# Fitting an antibody Fv to the ribosome-associated translation inhibitor RaiA

The site on RaiA, from a Candidatus Woesearchaeota archaeon, poses a mixed chemical problem. Its strands present lysines, histidines and threonines among a few hydrophobic side chains, with acidic residues close by. A binder has to cover this surface without burying charged or polar groups that lack a partner.

Target: MKLTQPIIQYYGLEDLSAIDQATVKKISADYHKKIQRSLGKQTSLKVHIKTHDTEGKKRKYSVVLTAVAADRTFTSHLADWDINRALHKTFKYLDREILKKKRPEDVGIGGKSQRGWPKKKK

Starting Fv: VH: EVQLQQSGAELVKPGSSVKISCKTSGDSFTRYRMNWVKQSHGKSLEWIGNIYPYRGTTRYNQKFKGKATLTVDKSSSTAYIQLNSLTSEDSAVYYCARESWTDEYPFVDTLDYWGQGTTLTVSS VL: DIVMTQSPASLSASVGDTVTITCRASEFIVFDLTWYQQKQGGSPQLLVYAASKLADAVPSRFSGSGSGTQFSLKINRLQPEDFGTYYCQHDFGKSVAFGGGTKLEIK

Computed backbone of the complex, before any changes:
Amino acid sequence: MKLTQPIIQYYGLEDLSAIDQATVKKISADYHKKIQRSLGKQTSLKVHIKTHDTEGKKRKYSVVLTAVAADRTFTSHLADWDINRALHKTFKYLDREILKKKRPEDVGIGGKSQRGWPKKKK
Amino acid sequence: EVQLQQSGAELVKPGSSVKISCKTSGDSFTRYRMNWVKQSHGKSLEWIGNIYPYRGTTRYNQKFKGKATLTVDKSSSTAYIQLNSLTSEDSAVYYCARESWTDEYPFVDTLDYWGQGTTLTVSS
Amino acid sequence: DIVMTQSPASLSASVGDTVTITCRASEFIVFDLTWYQQKQGGSPQLLVYAASKLADAVPSRFSGSGSGTQFSLKINRLQPEDFGTYYCQHDFGKSVAFGGGTKLEIK
């Protein structure tokens, strides 16, 4: 435990309410499970939140996500005036980045799925 | 024209306390977090902490908890750092620096304006 | 905590040279990397933010690049006013980390 890093690391949560911190951790854990299943590999996740207050009493939430699986790194970032919306949107964008870069060896993509033309014709 | 004007150099004895000021002019004082940075002679920059004048909330580098106390006076647009129980290791230049961000890069906090620095010498 | 490691610690160069300074992060960061310039006797000044964006009034001979764990500051056609110390910086939520600095000296 003292030398082991958590699989999900959080930064910047101390500026959030206790309720919002718990919600961020719940949402992040749920998405992390989906990401790990999609990649079929142990995947680490960094959730970095920055909070900026304005004189209009509005708070802007900036979210940066970094997911690492084997030798591949996937990132996404987004800012929003609502923390839950910011977090969900940033995870959805991360999922899209992962899907764009899926390889045949990744779990969740069928065996010999051949998009377009069969290789035999070469 | 944003300017951060710090109070003058201090020569103090070990065990005493000192309070350094940083006055903002030319822009809103309350909109931006004020950071404090220590630079010992010939050494790198160390972040001490920041204070958000609008909320009065503070964040400290763990190394400086108990050593440094950050406060503000909104009416004079002035931020303060108080340093307690001074030793020769506290001798350094202390900077205030304003934190900023933009809508284009909201994830990037920068120190866009710096005070001129305040030299603190702690000598027996 | 994230450690920012700059190299070299010092560098001697002549006016007109091109130099490159590096900053390595102990963990992957996206683009939240800032460079400051501190001239002899002066305060640090914002130079580059978001890894590659020049601050206002910074000459185009400065350029920043990099992502992940490796970042560089390049200075083309060094001028006498470019000598000083350069620092990288990252804000990782709990604290702000500065690199150890790179002192650029006239040869």

All structures and outcomes here are a structural model's predictions, plausible but untested by experiment. Heavy and light chain residues carry the prefixes H: and L:, and unprefixed residues belong to the target. Numbering is sequential along each chain and follows no antibody scheme. Each step is compared with the template, the best design so far.

## 1. H:D109->Y and L:G93->D

This pair versus the template: predicted to be equivalent. In CDR-H3, H:D109 forms a salt bridge with K50 and a hydrogen bond to H52. Tyrosine keeps a hydrogen bond to H52 and lies against both residues, perhaps offsetting the lost charge pair. In CDR-L3, L:D93 only grazes Y11 and H48. The pose also shifts, clouding the comparison. The template stays.

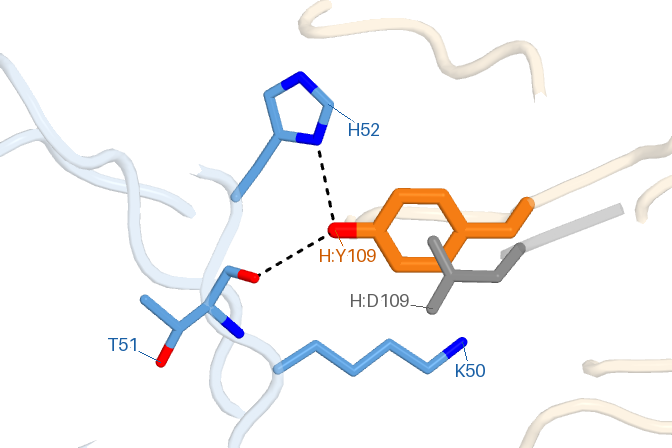
H:D109->Y beside K50, T51 and H52, with the old side chain gray, the new one orange and target residues blue. Each close-up shows one of several predicted models, with close polar atoms joined by dashes; some don't hold up in repeat predictions, and the text doesn't count them.

## 2. L:V30->R and L:G93->L

Once these edits are introduced, the Fv becomes a tighter binder in the model. In CDR-L1, valine rests on T75, whereas arginine also reaches V64 and hydrogen-bonds to H77. Leucine settles against Y11 and H48, where glycine hardly makes contact. The added coverage seems to outweigh the loss of salt bridges from H:D103 to K60 and L:D32 to K50. Both edits enter the template.

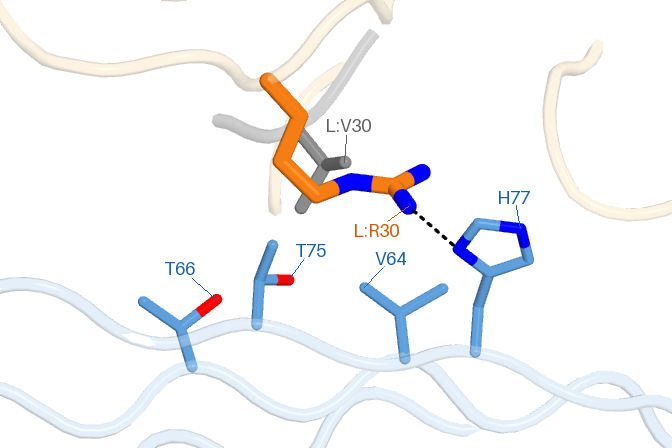
L:V30->R with V64, T66, T75 and H77.

## 3. L:K94->M

With L:K94->M, affinity will probably increase. This CDR-L3 lysine leans on Y11 and pairs with E14. Methionine gives up the salt bridge but fits against Y11, G12 and H48. A flexible nonpolar chain apparently gains more among these rings than an exposed charge pair provides. The edit is carried forward.

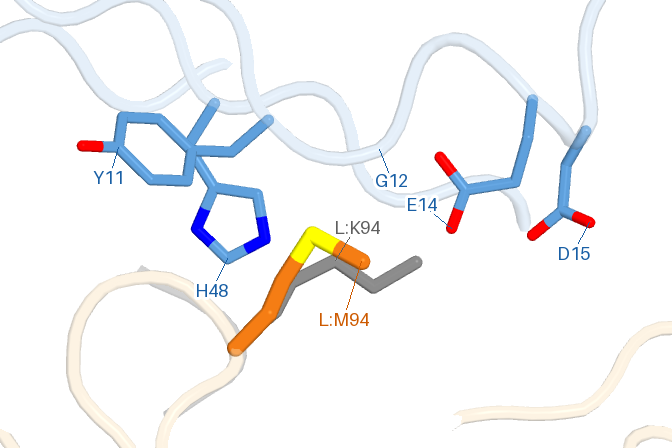
L:K94->M with Y11, G12, E14, D15 and H48.

## 4. H:W101->Y and L:L93->I

These edits versus the template: predicted to be much weaker. In CDR-H3, tyrosine meets H52 as tryptophan does, though with a smaller ring. L:L93 spans Y11, K46 and H48, while isoleucine retains only Y11. Branching nearer the backbone may suit this patch poorly, but either edit could be responsible. Neither is kept.

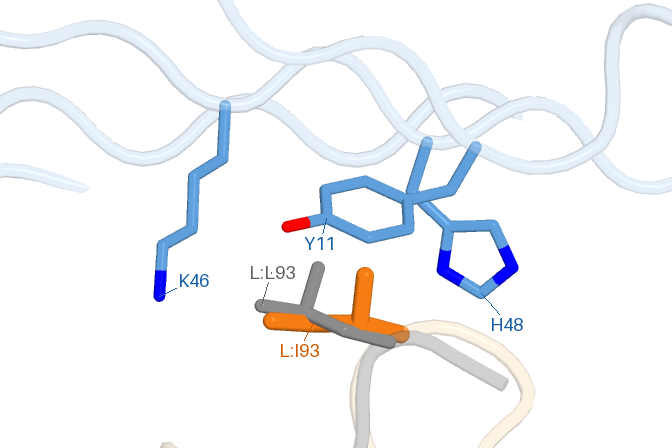
L:L93->I with Y11, K46 and H48.

## 5. H:W101->Y and L:L93->G

With this pair in place, the Fv is expected to be a far weaker binder. H:Y101 again stays against H52. Glycine makes a backbone hydrogen bond to H48 but leaves leucine's patch uncovered, and neighboring L:M94 loses H48 too. Since this step and the previous one share the tyrosine, neither isolates L:L93. The template is unchanged.

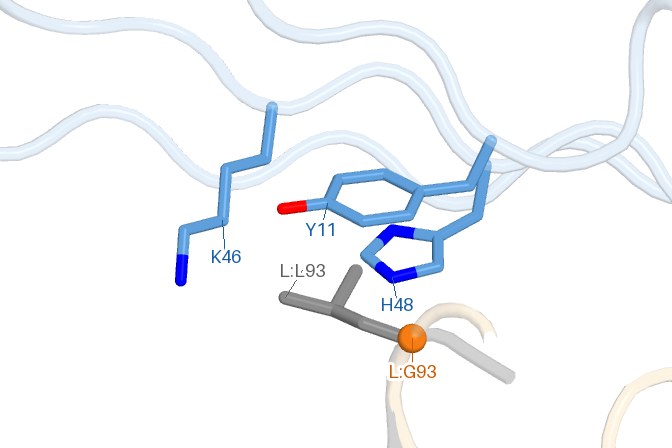
L:L93->G with Y11, K46 and H48.

## 6. L:R30->V

After L:R30->V, affinity will probably fall sharply. Arginine lies across V64 and T75 and bonds to H77. With valine restored, the model cannot place the Fv reliably, so there are no new contacts to read. This lone reversal shows that the template depends on the arginine, plausibly for its reach and polar tip. L:R30 stays.

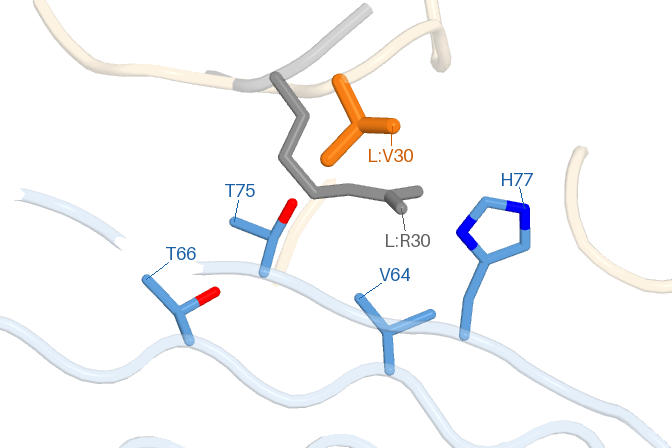
L:R30->V with V64, T66, T75 and H77.

## 7. H:P106->D and L:M94->L

The pair versus the template: computed to be weaker. H:P106, in CDR-H3, sits against S62 and hydrogen-bonds to it through the backbone, while aspartate finds no lasting partner. L:L94 keeps Y11 and H48 but misses G12, which methionine reaches. Either loss could matter, as could removing proline's restraint on the loop. Both edits are dropped.

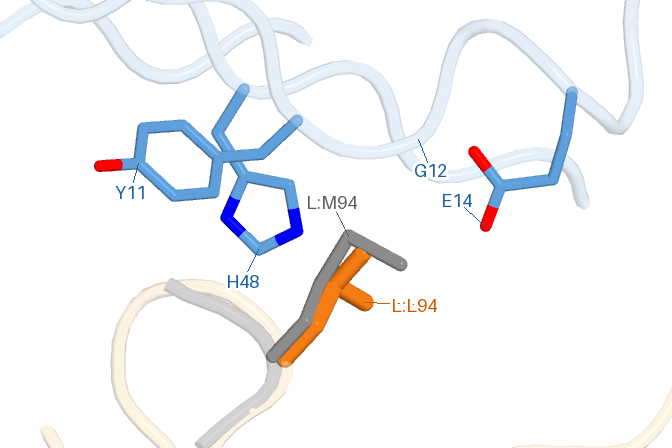
L:M94->L with Y11, G12, E14 and H48.

## 8. H:R59->D and H:D109->V

Once these edits are made, the Fv is predicted to become a much weaker binder. H:R59, in CDR-H2, pairs with E14, and H:D109 with K50. The variant has no dependable modelled pose. An acid facing E14 and a valine beside the charge of K50 are both plausible causes, and they cannot be separated here. The template stands.

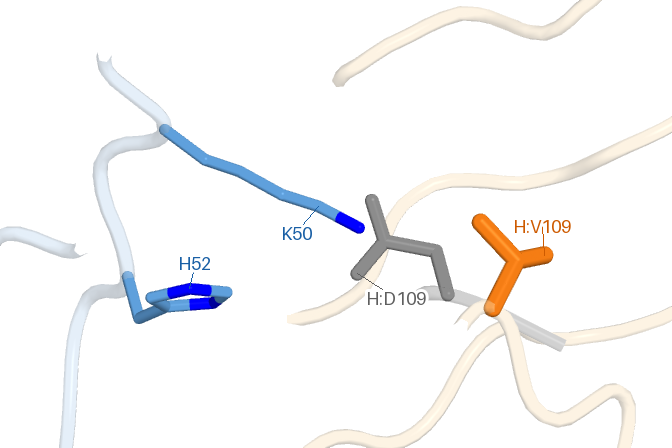
H:D109->V with K50 and H52.

## 9. H:T57->Y and H:Y105->F

With these edits, affinity will probably stay about the same. In CDR-H2, threonine's hydrogen bond to D15 gives way to a tyrosine resting against that residue. In CDR-H3, H:Y105 only brushes H77, and phenylalanine holds no consistent contact. This looks like an even exchange at one position and little to lose at the other. Neither is adopted.

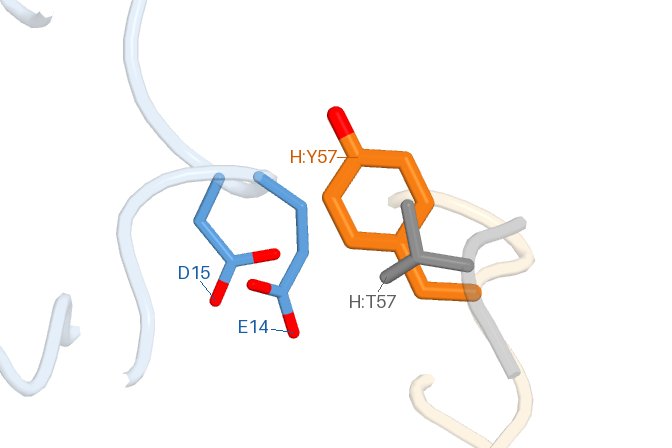
H:T57->Y with E14 and D15.

## 10. L:R30->K and L:L93->Y

This combination versus the template: predicted to be far weaker. Lysine preserves the contact with T75 and the hydrogen bond to H77 but loses V64. Tyrosine covers the same residues as leucine and adds a backbone hydrogen bond to H48, yet L:M94 slips off G12 and L:F28 off T66. Lysine may cover too little, or the ring may displace its neighbors. The template is retained.

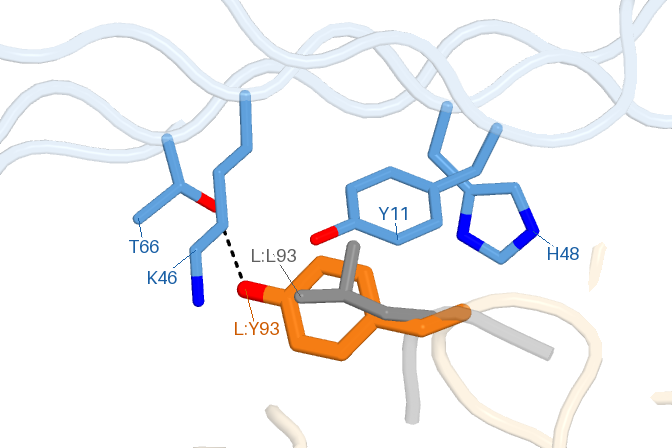
L:L93->Y with Y11, K46, H48 and T66.

## 11. H:Y52->R and H:Y54->R

With both arginines introduced, the Fv becomes a tighter binder in the prediction. The CDR-H2 tyrosines meet D53, H:Y52 through hydrogen bonds and H:Y54 through packing. H:R52 now forms salt bridges with D15 and D53, while H:R54 pairs with D53 and bonds to the backbone of T54 and G56. Matching this acidic patch seems to outweigh placing H:R52 near the target's positive R59. The edits go forward together.

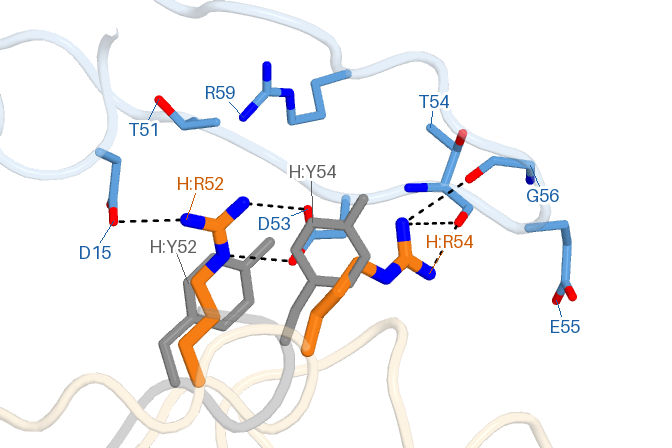
H:Y52->R and H:Y54->R with D15, T51, D53, T54, E55, G56 and R59.

## 12. H:Y105->P and L:F92->W

Following these edits, affinity will probably rise. Proline replaces a tyrosine that skims H77 and makes no stable contact itself, but adjacent H:P106 now meets H77. In CDR-L3, phenylalanine scarcely reaches T66, whereas the larger tryptophan lies against V64. A stiffer loop and better hydrophobic coverage could each contribute. Both edits join the template.

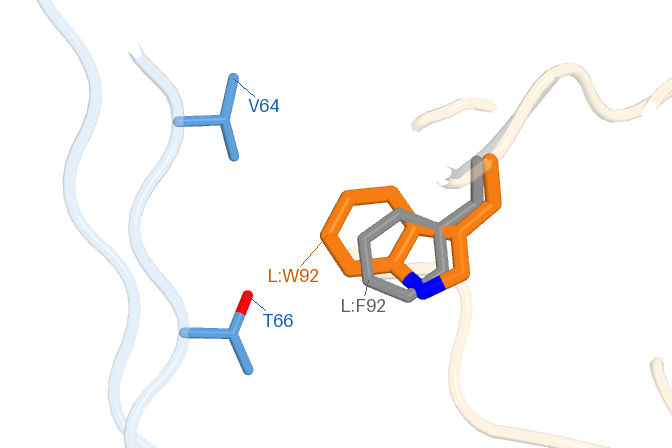
L:F92->W with V64 and T66.

## 13. L:L93->V and L:M94->Q

These edits versus the template: expected to be much weaker. Valine keeps Y11 but falls short of K46 and H48. Glutamine keeps Y11 and hydrogen-bonds to the backbone of G12, but also leaves H48. Both positions thus release the same histidine, and the new polar bond apparently cannot replace that packing. The template keeps leucine and methionine.

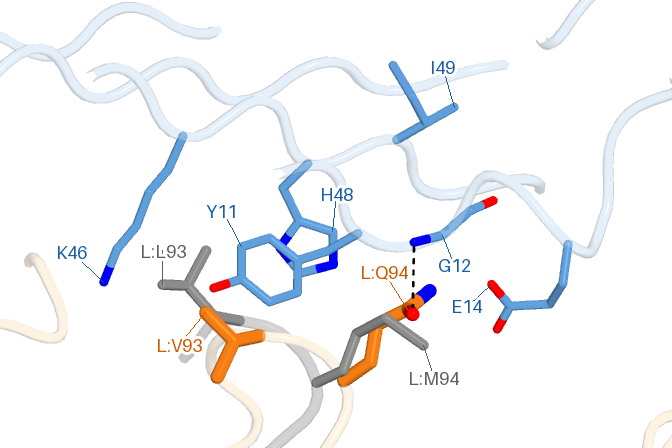
L:M94->Q and L:L93->V with Y11, G12, E14, K46, H48 and I49.

## 14. H:T30->L and L:R30->K

Once this pair is introduced, the modelled Fv becomes a far weaker binder. In CDR-H1, threonine and leucine alike are marginal to D53. L:K30 loses V64 and only grazes T75 and H77, while L:F31 and H:P106 also lose H77. Lysine is the likelier cause, given step 10, which suggests that arginine's broad guanidinium group offers more than charge. Neither edit is kept.

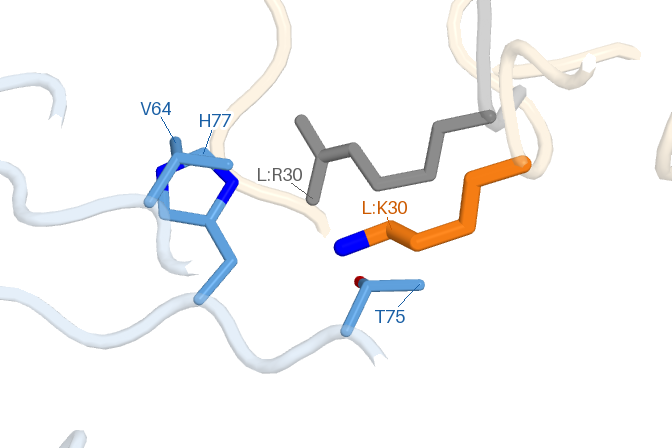
L:R30->K with V64, T75 and H77.

## 15. L:D32->N

With L:D32->N, affinity will probably decrease. This CDR-L1 aspartate is only just in contact with K50, and asparagine has no persistent partner. Elsewhere, H:R52 loses its bond to the T51 backbone and H:P106 leaves H77. The direct contact explains little, but the acid may help offset the positive charges of K50 and nearby L:R30. Aspartate stays.

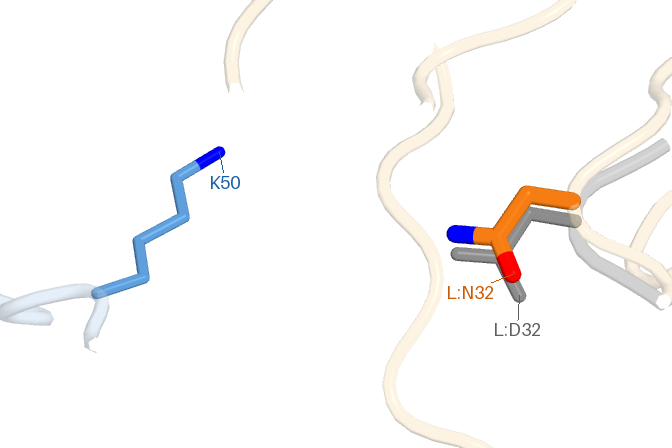
L:D32->N with K50.

## 16. H:W101->Y and L:W92->F

The two edits versus the template: predicted to be weaker. H:W101 now spreads over H52, K60 and A79, of which tyrosine keeps only H52. L:F92 gives up V64 for a glancing contact with T66. Both smaller rings cover less of the target, a likely reason for the decline, though their shares are unknown. Both tryptophans remain.

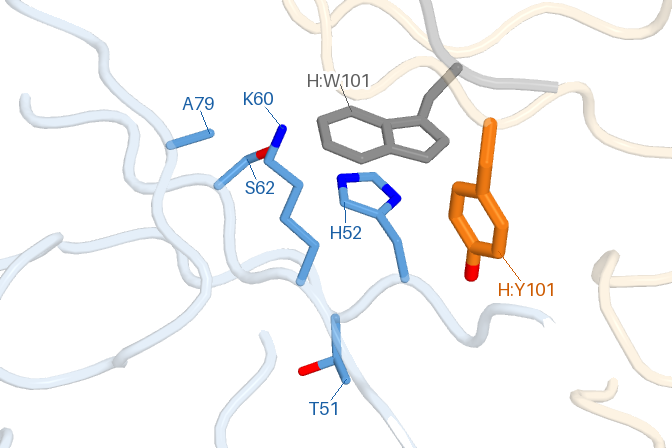
H:W101->Y with T51, H52, K60, S62 and A79.

## What the predictions favor against RaiA

The best design is the template from step 12, carrying H:Y52->R, H:Y54->R, H:Y105->P, L:V30->R, L:F92->W, L:G93->L and L:K94->M. It is predicted to bind far better than the starting Fv, with a confidently modelled interface.

Final Fv: VH: EVQLQQSGAELVKPGSSVKISCKTSGDSFTRYRMNWVKQSHGKSLEWIGNIRPRRGTTRYNQKFKGKATLTVDKSSSTAYIQLNSLTSEDSAVYYCARESWTDEPPFVDTLDYWGQGTTLTVSS VL: DIVMTQSPASLSASVGDTVTITCRASEFIRFDLTWYQQKQGGSPQLLVYAASKLADAVPSRFSGSGSGTQFSLKINRLQPEDFGTYYCQHDWLMSVAFGGGTKLEIK

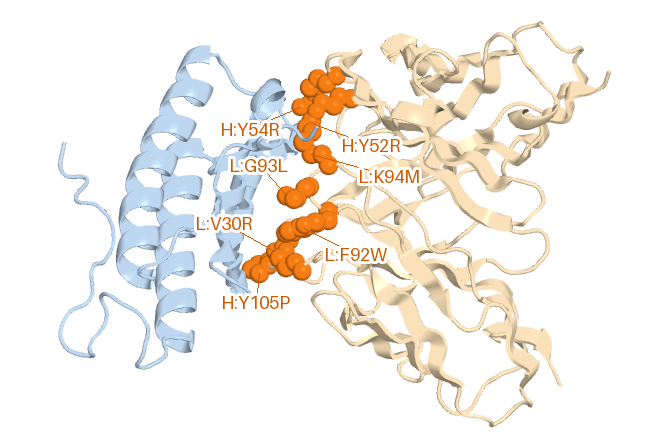
The whole final complex, with the target pale blue, the binder pale orange and side chains that differ from the start as orange spheres.

The predictions favor matching each patch with its own chemistry. The acidic region takes arginines: H:R52 and H:R54 engage D15 and D53, and H:R31 pairs with E55. The lysines K60 and K50 meet the acids H:D103 and H:D109, although a variant with tyrosine at H:109 fares about as well. L:D32 is worth keeping despite its slight contact.

Across the strands, the model prefers broad side chains. L:R30 spans V64, T75 and H77, supported by L:F28, L:F31, L:W92 and H:P106, while H:W101 and H:F107 cover the surface around H52, L78 and A79. The Y11 and H48 patch suits nonpolar chains with enough reach, leucine at L:93 and methionine at L:94.

The clearest things to avoid, each tested alone, are valine at L:30 and neutral asparagine at L:32. Paired edits also argue against lysine at L:30, smaller rings in place of the tryptophans, replacing L:L93, L:M94 or H:P106, and removing the charge pairs at H:R59 and H:D109 together.